The binder covered a helical surface of a DUF4296 domain-containing protein from Bacteroidota, where aromatic and aliphatic side chains lay among charged ones. Nothing was tested at the bench: all structures and all effects on binding were computed.

Target sequence: MRKSLVFSLWCLAALLFSCGEKVKEQPSLSNEKISHIMADLFTAEAATNGLSGYPKDSLMQVYFKQVLDMHGVSKEEYEKDLRLISNDLPRMEAIVKNAEALLSPEKKEENTENK

Starting minibinder, 94 residues: NISRKILIRYLIEAFIIFANSDDDPEEIAEKAKPAIEFLEKIYDKYEKLLEELEEEEDGEDVEEEKKELRKILLMIRILISIFRFIYFFYKNNN

This is the structural model for those sequences.
Amino acid sequence: MRKSLVFSLWCLAALLFSCGEKVKEQPSLSNEKISHIMADLFTAEAATNGLSGYPKDSLMQVYFKQVLDMHGVSKEEYEKDLRLISNDLPRMEAIVKNAEALLSPEKKEENTENK
Amino acid sequence: NISRKILIRYLIEAFIIFANSDDDPEEIAEKAKPAIEFLEKIYDKYEKLLEELEEEEDGEDVEEEKKELRKILLMIRILISIFRFIYFFYKNNN
């Protein structure tokens, strides 16, 4: 029974790999929004660098919640969208590069045409 | 230059493959720790390379390479923060 299900899922996955990204569930957040959340979560984590151990972990989780609250996004919604973009390499790469650009003080000097 | 951009793409590809191979939330949290440790090692290697370039004389090629390394180092830190978010999400919801 599970062997039959595994073969069926494998066949469906193969077909979806050809055009599957369009058929799969889409993230609810835009690429730009996900990039801003990524950049803000990085900044929130960096703000805890003076601490270690339990106090660091505790404060980091508070900051993560504050970032998500400011964006109007639950942690469940953000985690779900992270999973969905992880199935799409070009999209994930673009989102991470955009988050880096948001954090880089030199983005204006480097990116007059290539973005 | 090209090899460093390819490294970041490779690390993102590894993350995507790693995340897609796991359906179990607890397994994802357990794998986040060694992923962070691996990324910290890669970060240290590239940070040392940047330090070596900072000791070199000024030049257009050297400054461009330093800029690319700083981008790579920041992208590695962003990936680490993603894995920390995932770790806390699944560890606290188990």

Binder helix 3 supplied most of the starting interface, running from target E100 past F42 to F64, while helix 1 reached target S86, L89 and M92. All edits refer to the binder, and each variant was built on the running best, initially the starting design.

The effect of L74N/R84Q/F85M was a large reduction in predicted target engagement. In helix 3, L74 had rested against target F42, E100 and L103, R84 had formed a salt bridge with target E45, and F85 had nestled among target residues including F64, Y78 and L82. The variant could not be placed reliably on the target. Losing nonpolar bulk and a charge pair together was a plausible cause, and the edits were dropped.

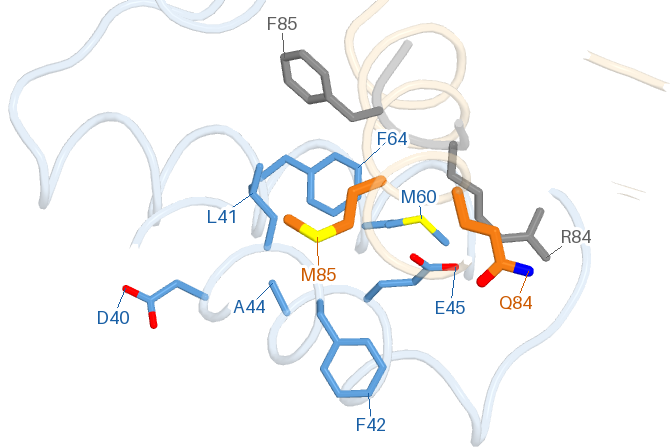
F85M and R84Q overlaid on the earlier design's pose, with old side chains in gray, new ones in orange and target residues, including F42, E45 and F64, in blue. These views use one predicted model apiece and draw its polar contacts as dashes; the discussion ignores those that don't recur across predictions.

With F15T/F88N, the complex was predicted to be more stable, and this variant became the running best. In helix 1, F15 had contacted target S86 and M92, whereas threonine only grazed S86. Near the end of helix 3, N88 kept target Q61 and F64 but gave up D57 and M60. Binder N92 settled against target Q61, but the contacts did not readily explain the gain.

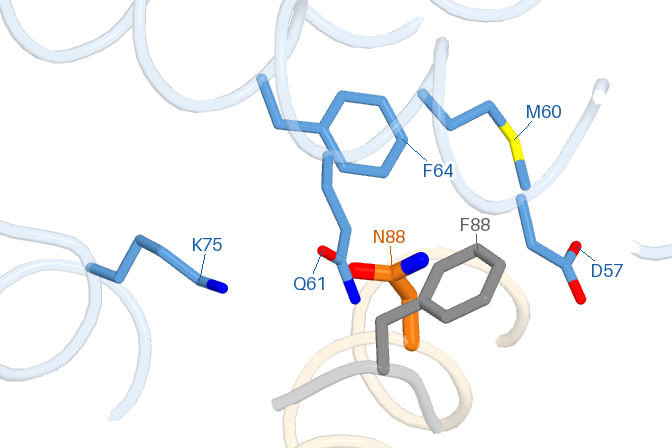
F88N beside target D57, M60, Q61 and F64.

F18Y/I82N/F89W far outperformed the running best as a predicted binder and was carried forward. In helix 1, F18 had lacked a steady partner, but Y18 hydrogen-bonded to target E79 and lay against L82 and R83. In helix 3, I82 had simply touched target M38, while N82 also reached L41 and hydrogen-bonded to the M38 backbone and Y78. W89 kept target K75 and exchanged E76 and E79 for Q61 and F64. The new hydrogen bonds probably helped, although the pose shifted and no edit could be credited alone.

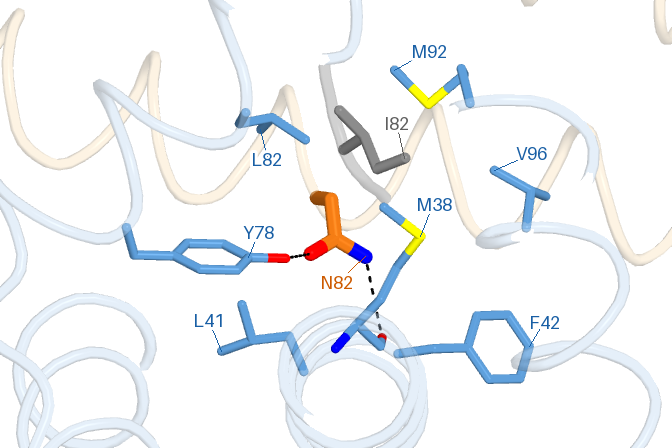
I82N among target M38, L41, F42 and Y78.

After F83R/N88A, the target was expected to be held more weakly, and both edits were discarded. In helix 3, F83 had leaned on target L82, whereas arginine only brushed S86 and M92. A88 stayed beside target D57 but lacked the asparagine's hydrogen bond to its backbone. Either loss could have mattered.

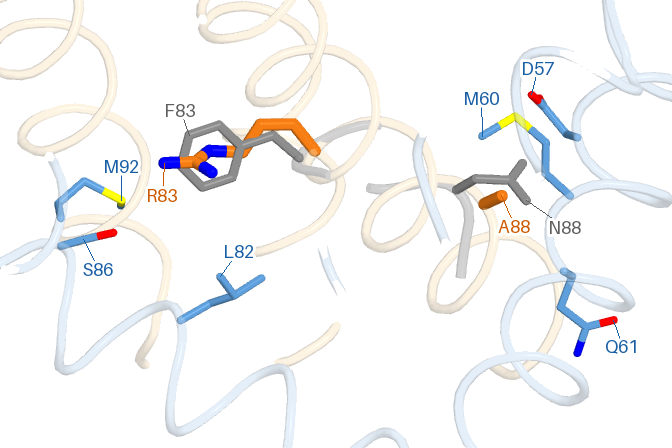
N88A and F83R with target D57, L82, S86 and M92.

S81A/W89E left predicted engagement comparable to the running best, which was retained. A81 still contacted target F42 and E45 but lost the serine's hydrogen bond to E45. E89 gave up target Q61, kept F64 and formed a salt bridge with K75, which may have offset the losses.

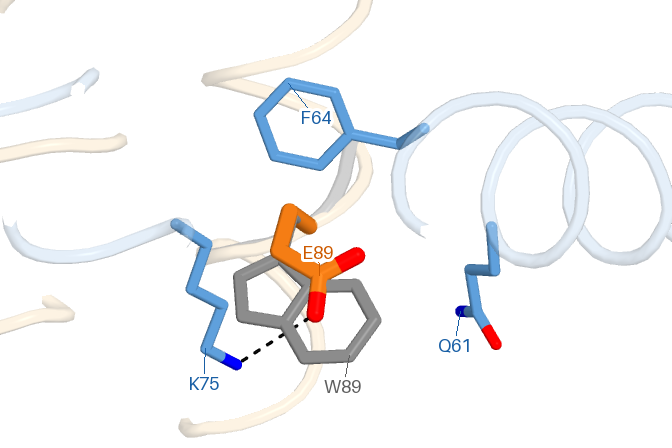
W89E near target Q61, F64 and K75.

Once the binder acquired I12K/F38M, the modelled complex was more stable, giving a new running best. In helix 1, K12 lay against target L89 as isoleucine had, and position 38 in helix 2 had no steady target contact before or after. Elsewhere, binder D23 gained a salt bridge with target K80, but contacts at the edited sites did not explain the improvement.

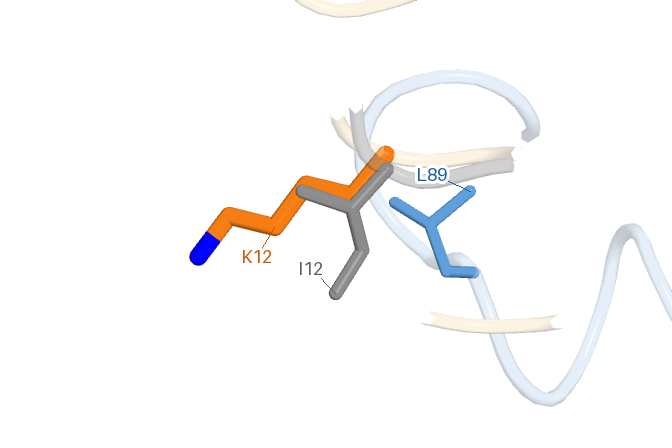
I12K next to target L89.

E13K/S21A/M75I roughly matched the running best in predicted binding and was not kept. Position 13 in helix 1 remained without a steady partner. Loop residue 21 hydrogen-bonded to target R83 through its backbone, which alanine also supplied. In helix 3, I75 covered target V96, K97 and E100 as methionine had, suggesting that either nonpolar side chain served.

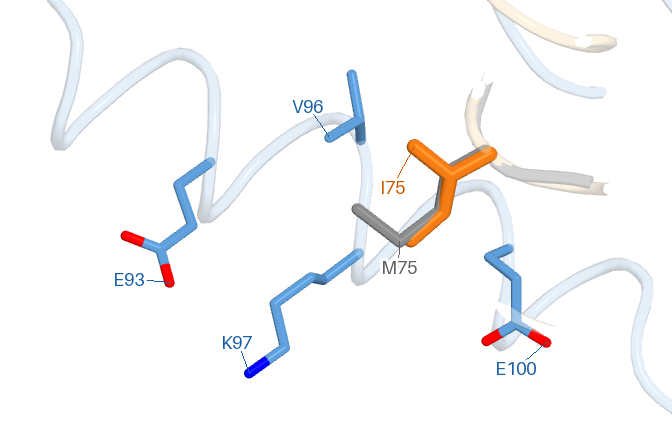
M75I with target E93, V96, K97 and E100.

With N20S/M75I/N88E in place, the computed hold on the target was weaker, so the running best stood. Position 20 in helix 1 made no steady contact in either form, and I75 kept the methionine's partners. E88 reached target M60 but replaced the hydrogen bond to the D57 backbone with a negative charge close to that aspartate. Repulsion was the likeliest cause, since M75I had been tolerated in the preceding variant.

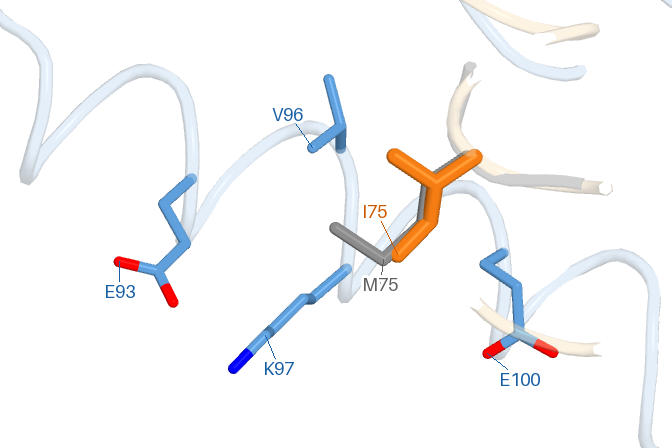
M75I facing target V96, K97 and E100.

K33L/M75I had little effect on predicted engagement and was set aside. Neither lysine nor leucine at position 33 in helix 2 steadily touched the target, and I75 again met target V96, K97 and E100. The salt bridge from binder D23 to target K80 disappeared without evident cost, which argued against its being essential.

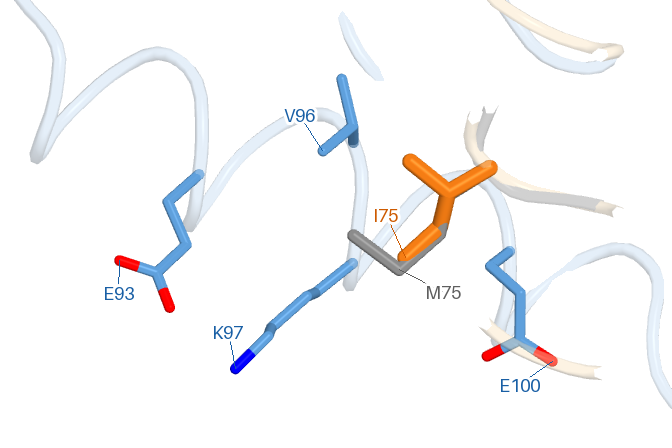
M75I alongside target E93, V96, K97 and E100.

T15R/Y18A/D22E made the predicted complex far less stable and was rejected. R15 lost the threonine's contact with target M92 and only skimmed S86, N87 and L89. A18 touched target S86 but surrendered the tyrosine's hydrogen bonds to E79 and its packing against L82 and R83. In the adjoining loop, E22 lost the backbone hydrogen bond to target R83. The region appeared to be an anchor, though the edits' shares could not be separated.

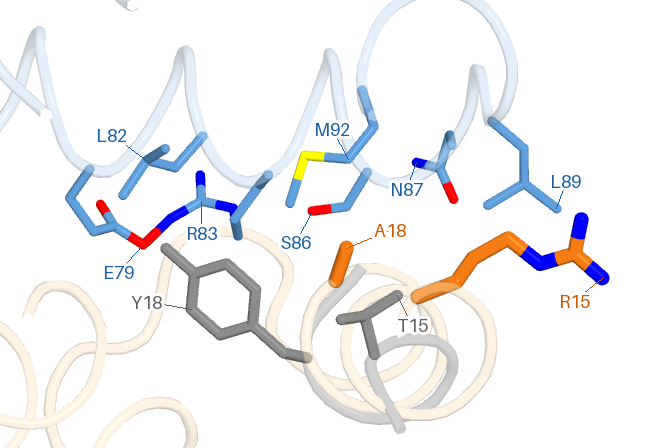
Y18A and T15R with target E79, L82, R83, S86 and M92.

As a modelled binder, T15L/D22S/M75I was about level with the running best and did not replace it. L15 kept target M92 and added S86, S22 preserved the backbone hydrogen bond to target R83, and I75 retained target V96 and E100 but not K97. Neither threonine at binder position 15 nor aspartate at 22 therefore seemed required.

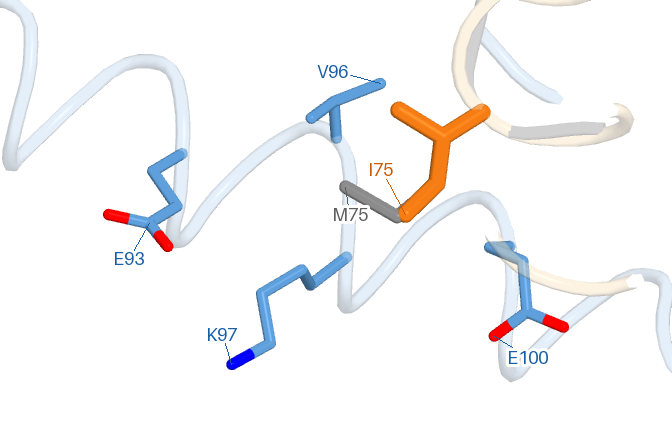
M75I shown with target V96, K97 and E100.

Under I8M/M75I, the target was predicted to be held about equally tightly, leaving the running best unchanged. In helix 1, M8 kept the isoleucine's contact with target E93 and extended to L89, while I75 preserved the contacts of M75. Both were conservative nonpolar exchanges, consistent with the outcome.

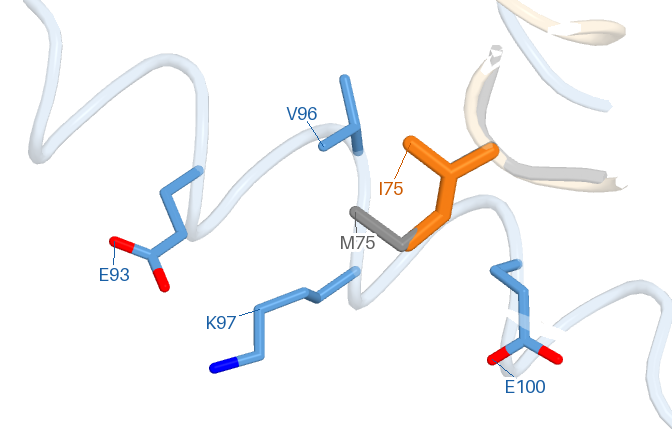
M75I near target E93, V96, K97 and E100.

Y18F/A19G reduced predicted engagement relative to the running best and was dropped. F18 still lay against target L82 and R83 but, lacking the hydroxyl, no longer hydrogen-bonded to E79. G19 traded the alanine's packing against target S86 and N87 for a backbone hydrogen bond to N87. This suggested a role for the hydroxyl, although glycine could also have loosened helix 1.

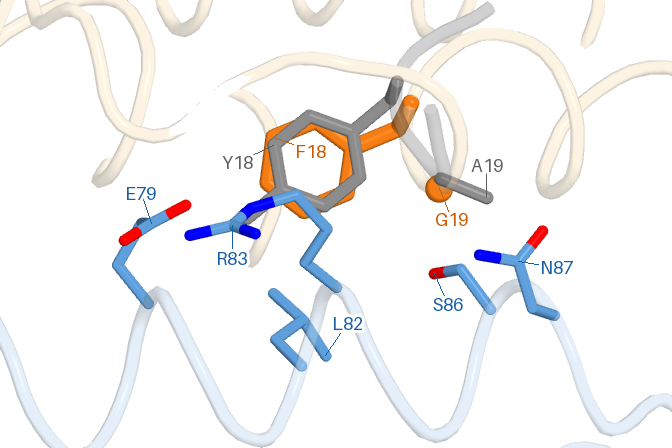
Y18F and A19G beside target E79, L82, R83, S86 and N87.

The complex carrying R4M/S21A was computed to be about as stable as before, and the edits were not adopted. In helix 1, R4 had formed a salt bridge with target E93 while sitting near the like-charged K97, whereas M4 made only glancing contact with E93. Removing an attraction and a repulsion together may have balanced out. A21 kept the backbone bond to target R83.

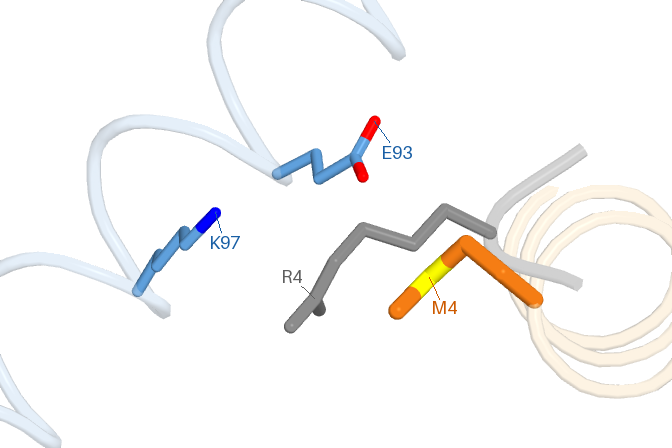
R4M with target E93 and K97.

Against K71N/L79Y, the running best remained the better predicted binder. In helix 3, N71 touched target E100 as lysine had, and Y79 kept the leucine's contacts with target M92 and V96 while adding a hydrogen bond to S86. However, binder Y18 lost target L82 and binder M75 lost target K97, so the bulkier ring may have disturbed the surrounding fit.

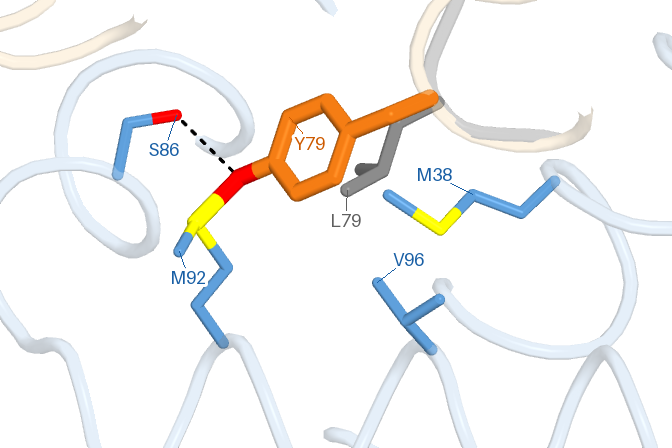
L79Y among target M38, S86, M92 and V96.

With A19S/R77K, the expected hold on the target was about as tight, and the running best was kept. S19 preserved the alanine's contacts with target S86 and N87. In helix 3, R77 had rested on target F42, which lysine scarcely reached, suggesting that this contact contributed little.

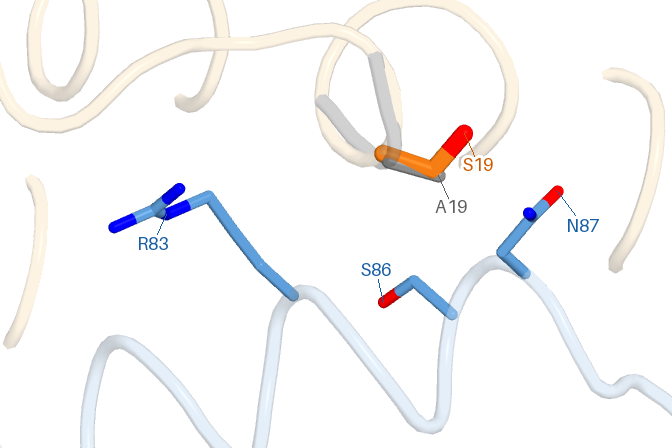
A19S near target R83, S86 and N87.

The best design overall carried I12K/F15T/F18Y/F38M/I82N/F88N/F89W. Its interface was modelled with confidence, and it was predicted to bind far better than the start.

Final sequence: NISRKILIRYLKEATIIYANSDDDPEEIAEKAKPAIEMLEKIYDKYEKLLEELEEEEDGEDVEEEKKELRKILLMIRILISNFRFIYNWYKNNN

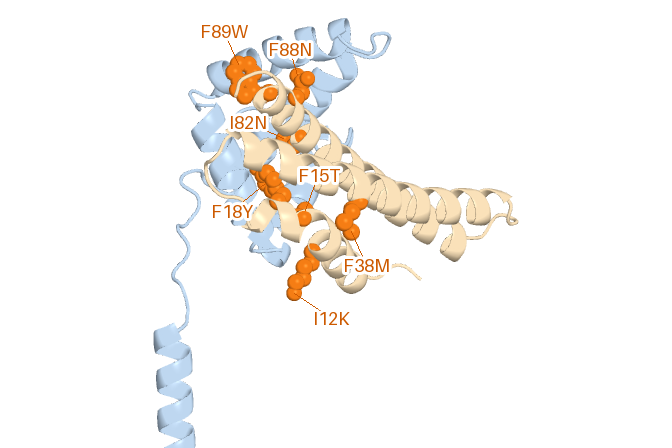
The whole final complex, with the target in pale blue, the binder in pale orange and side chains that differ from the start as orange spheres.

The predictions favored a binder whose helix 3 laid nonpolar side chains along the target: L74 and I78 at target F42, methionine or isoleucine at position 75 against target V96, L79 at target M92, F83 at target L82, and F85 at target F64. Polar groups with matching partners completed this face, with N82 bonding to target M38 and Y78, R84 pairing with target E45, and N88 bonding to the backbone of target D57. On helix 1, they favored tyrosine at position 18, reaching target E79, with threonine or leucine at binder position 15 and alanine or serine at 19, followed by a loop whose backbone engaged target R83.

The changes to avoid, each seen only alongside other edits, were stripping the ring or hydroxyl from binder Y18, placing arginine at 15 or 83, glycine at 19 or tyrosine at 79, putting alanine or an acidic side chain beside target D57, and giving up binder L74, R84 and F85 together.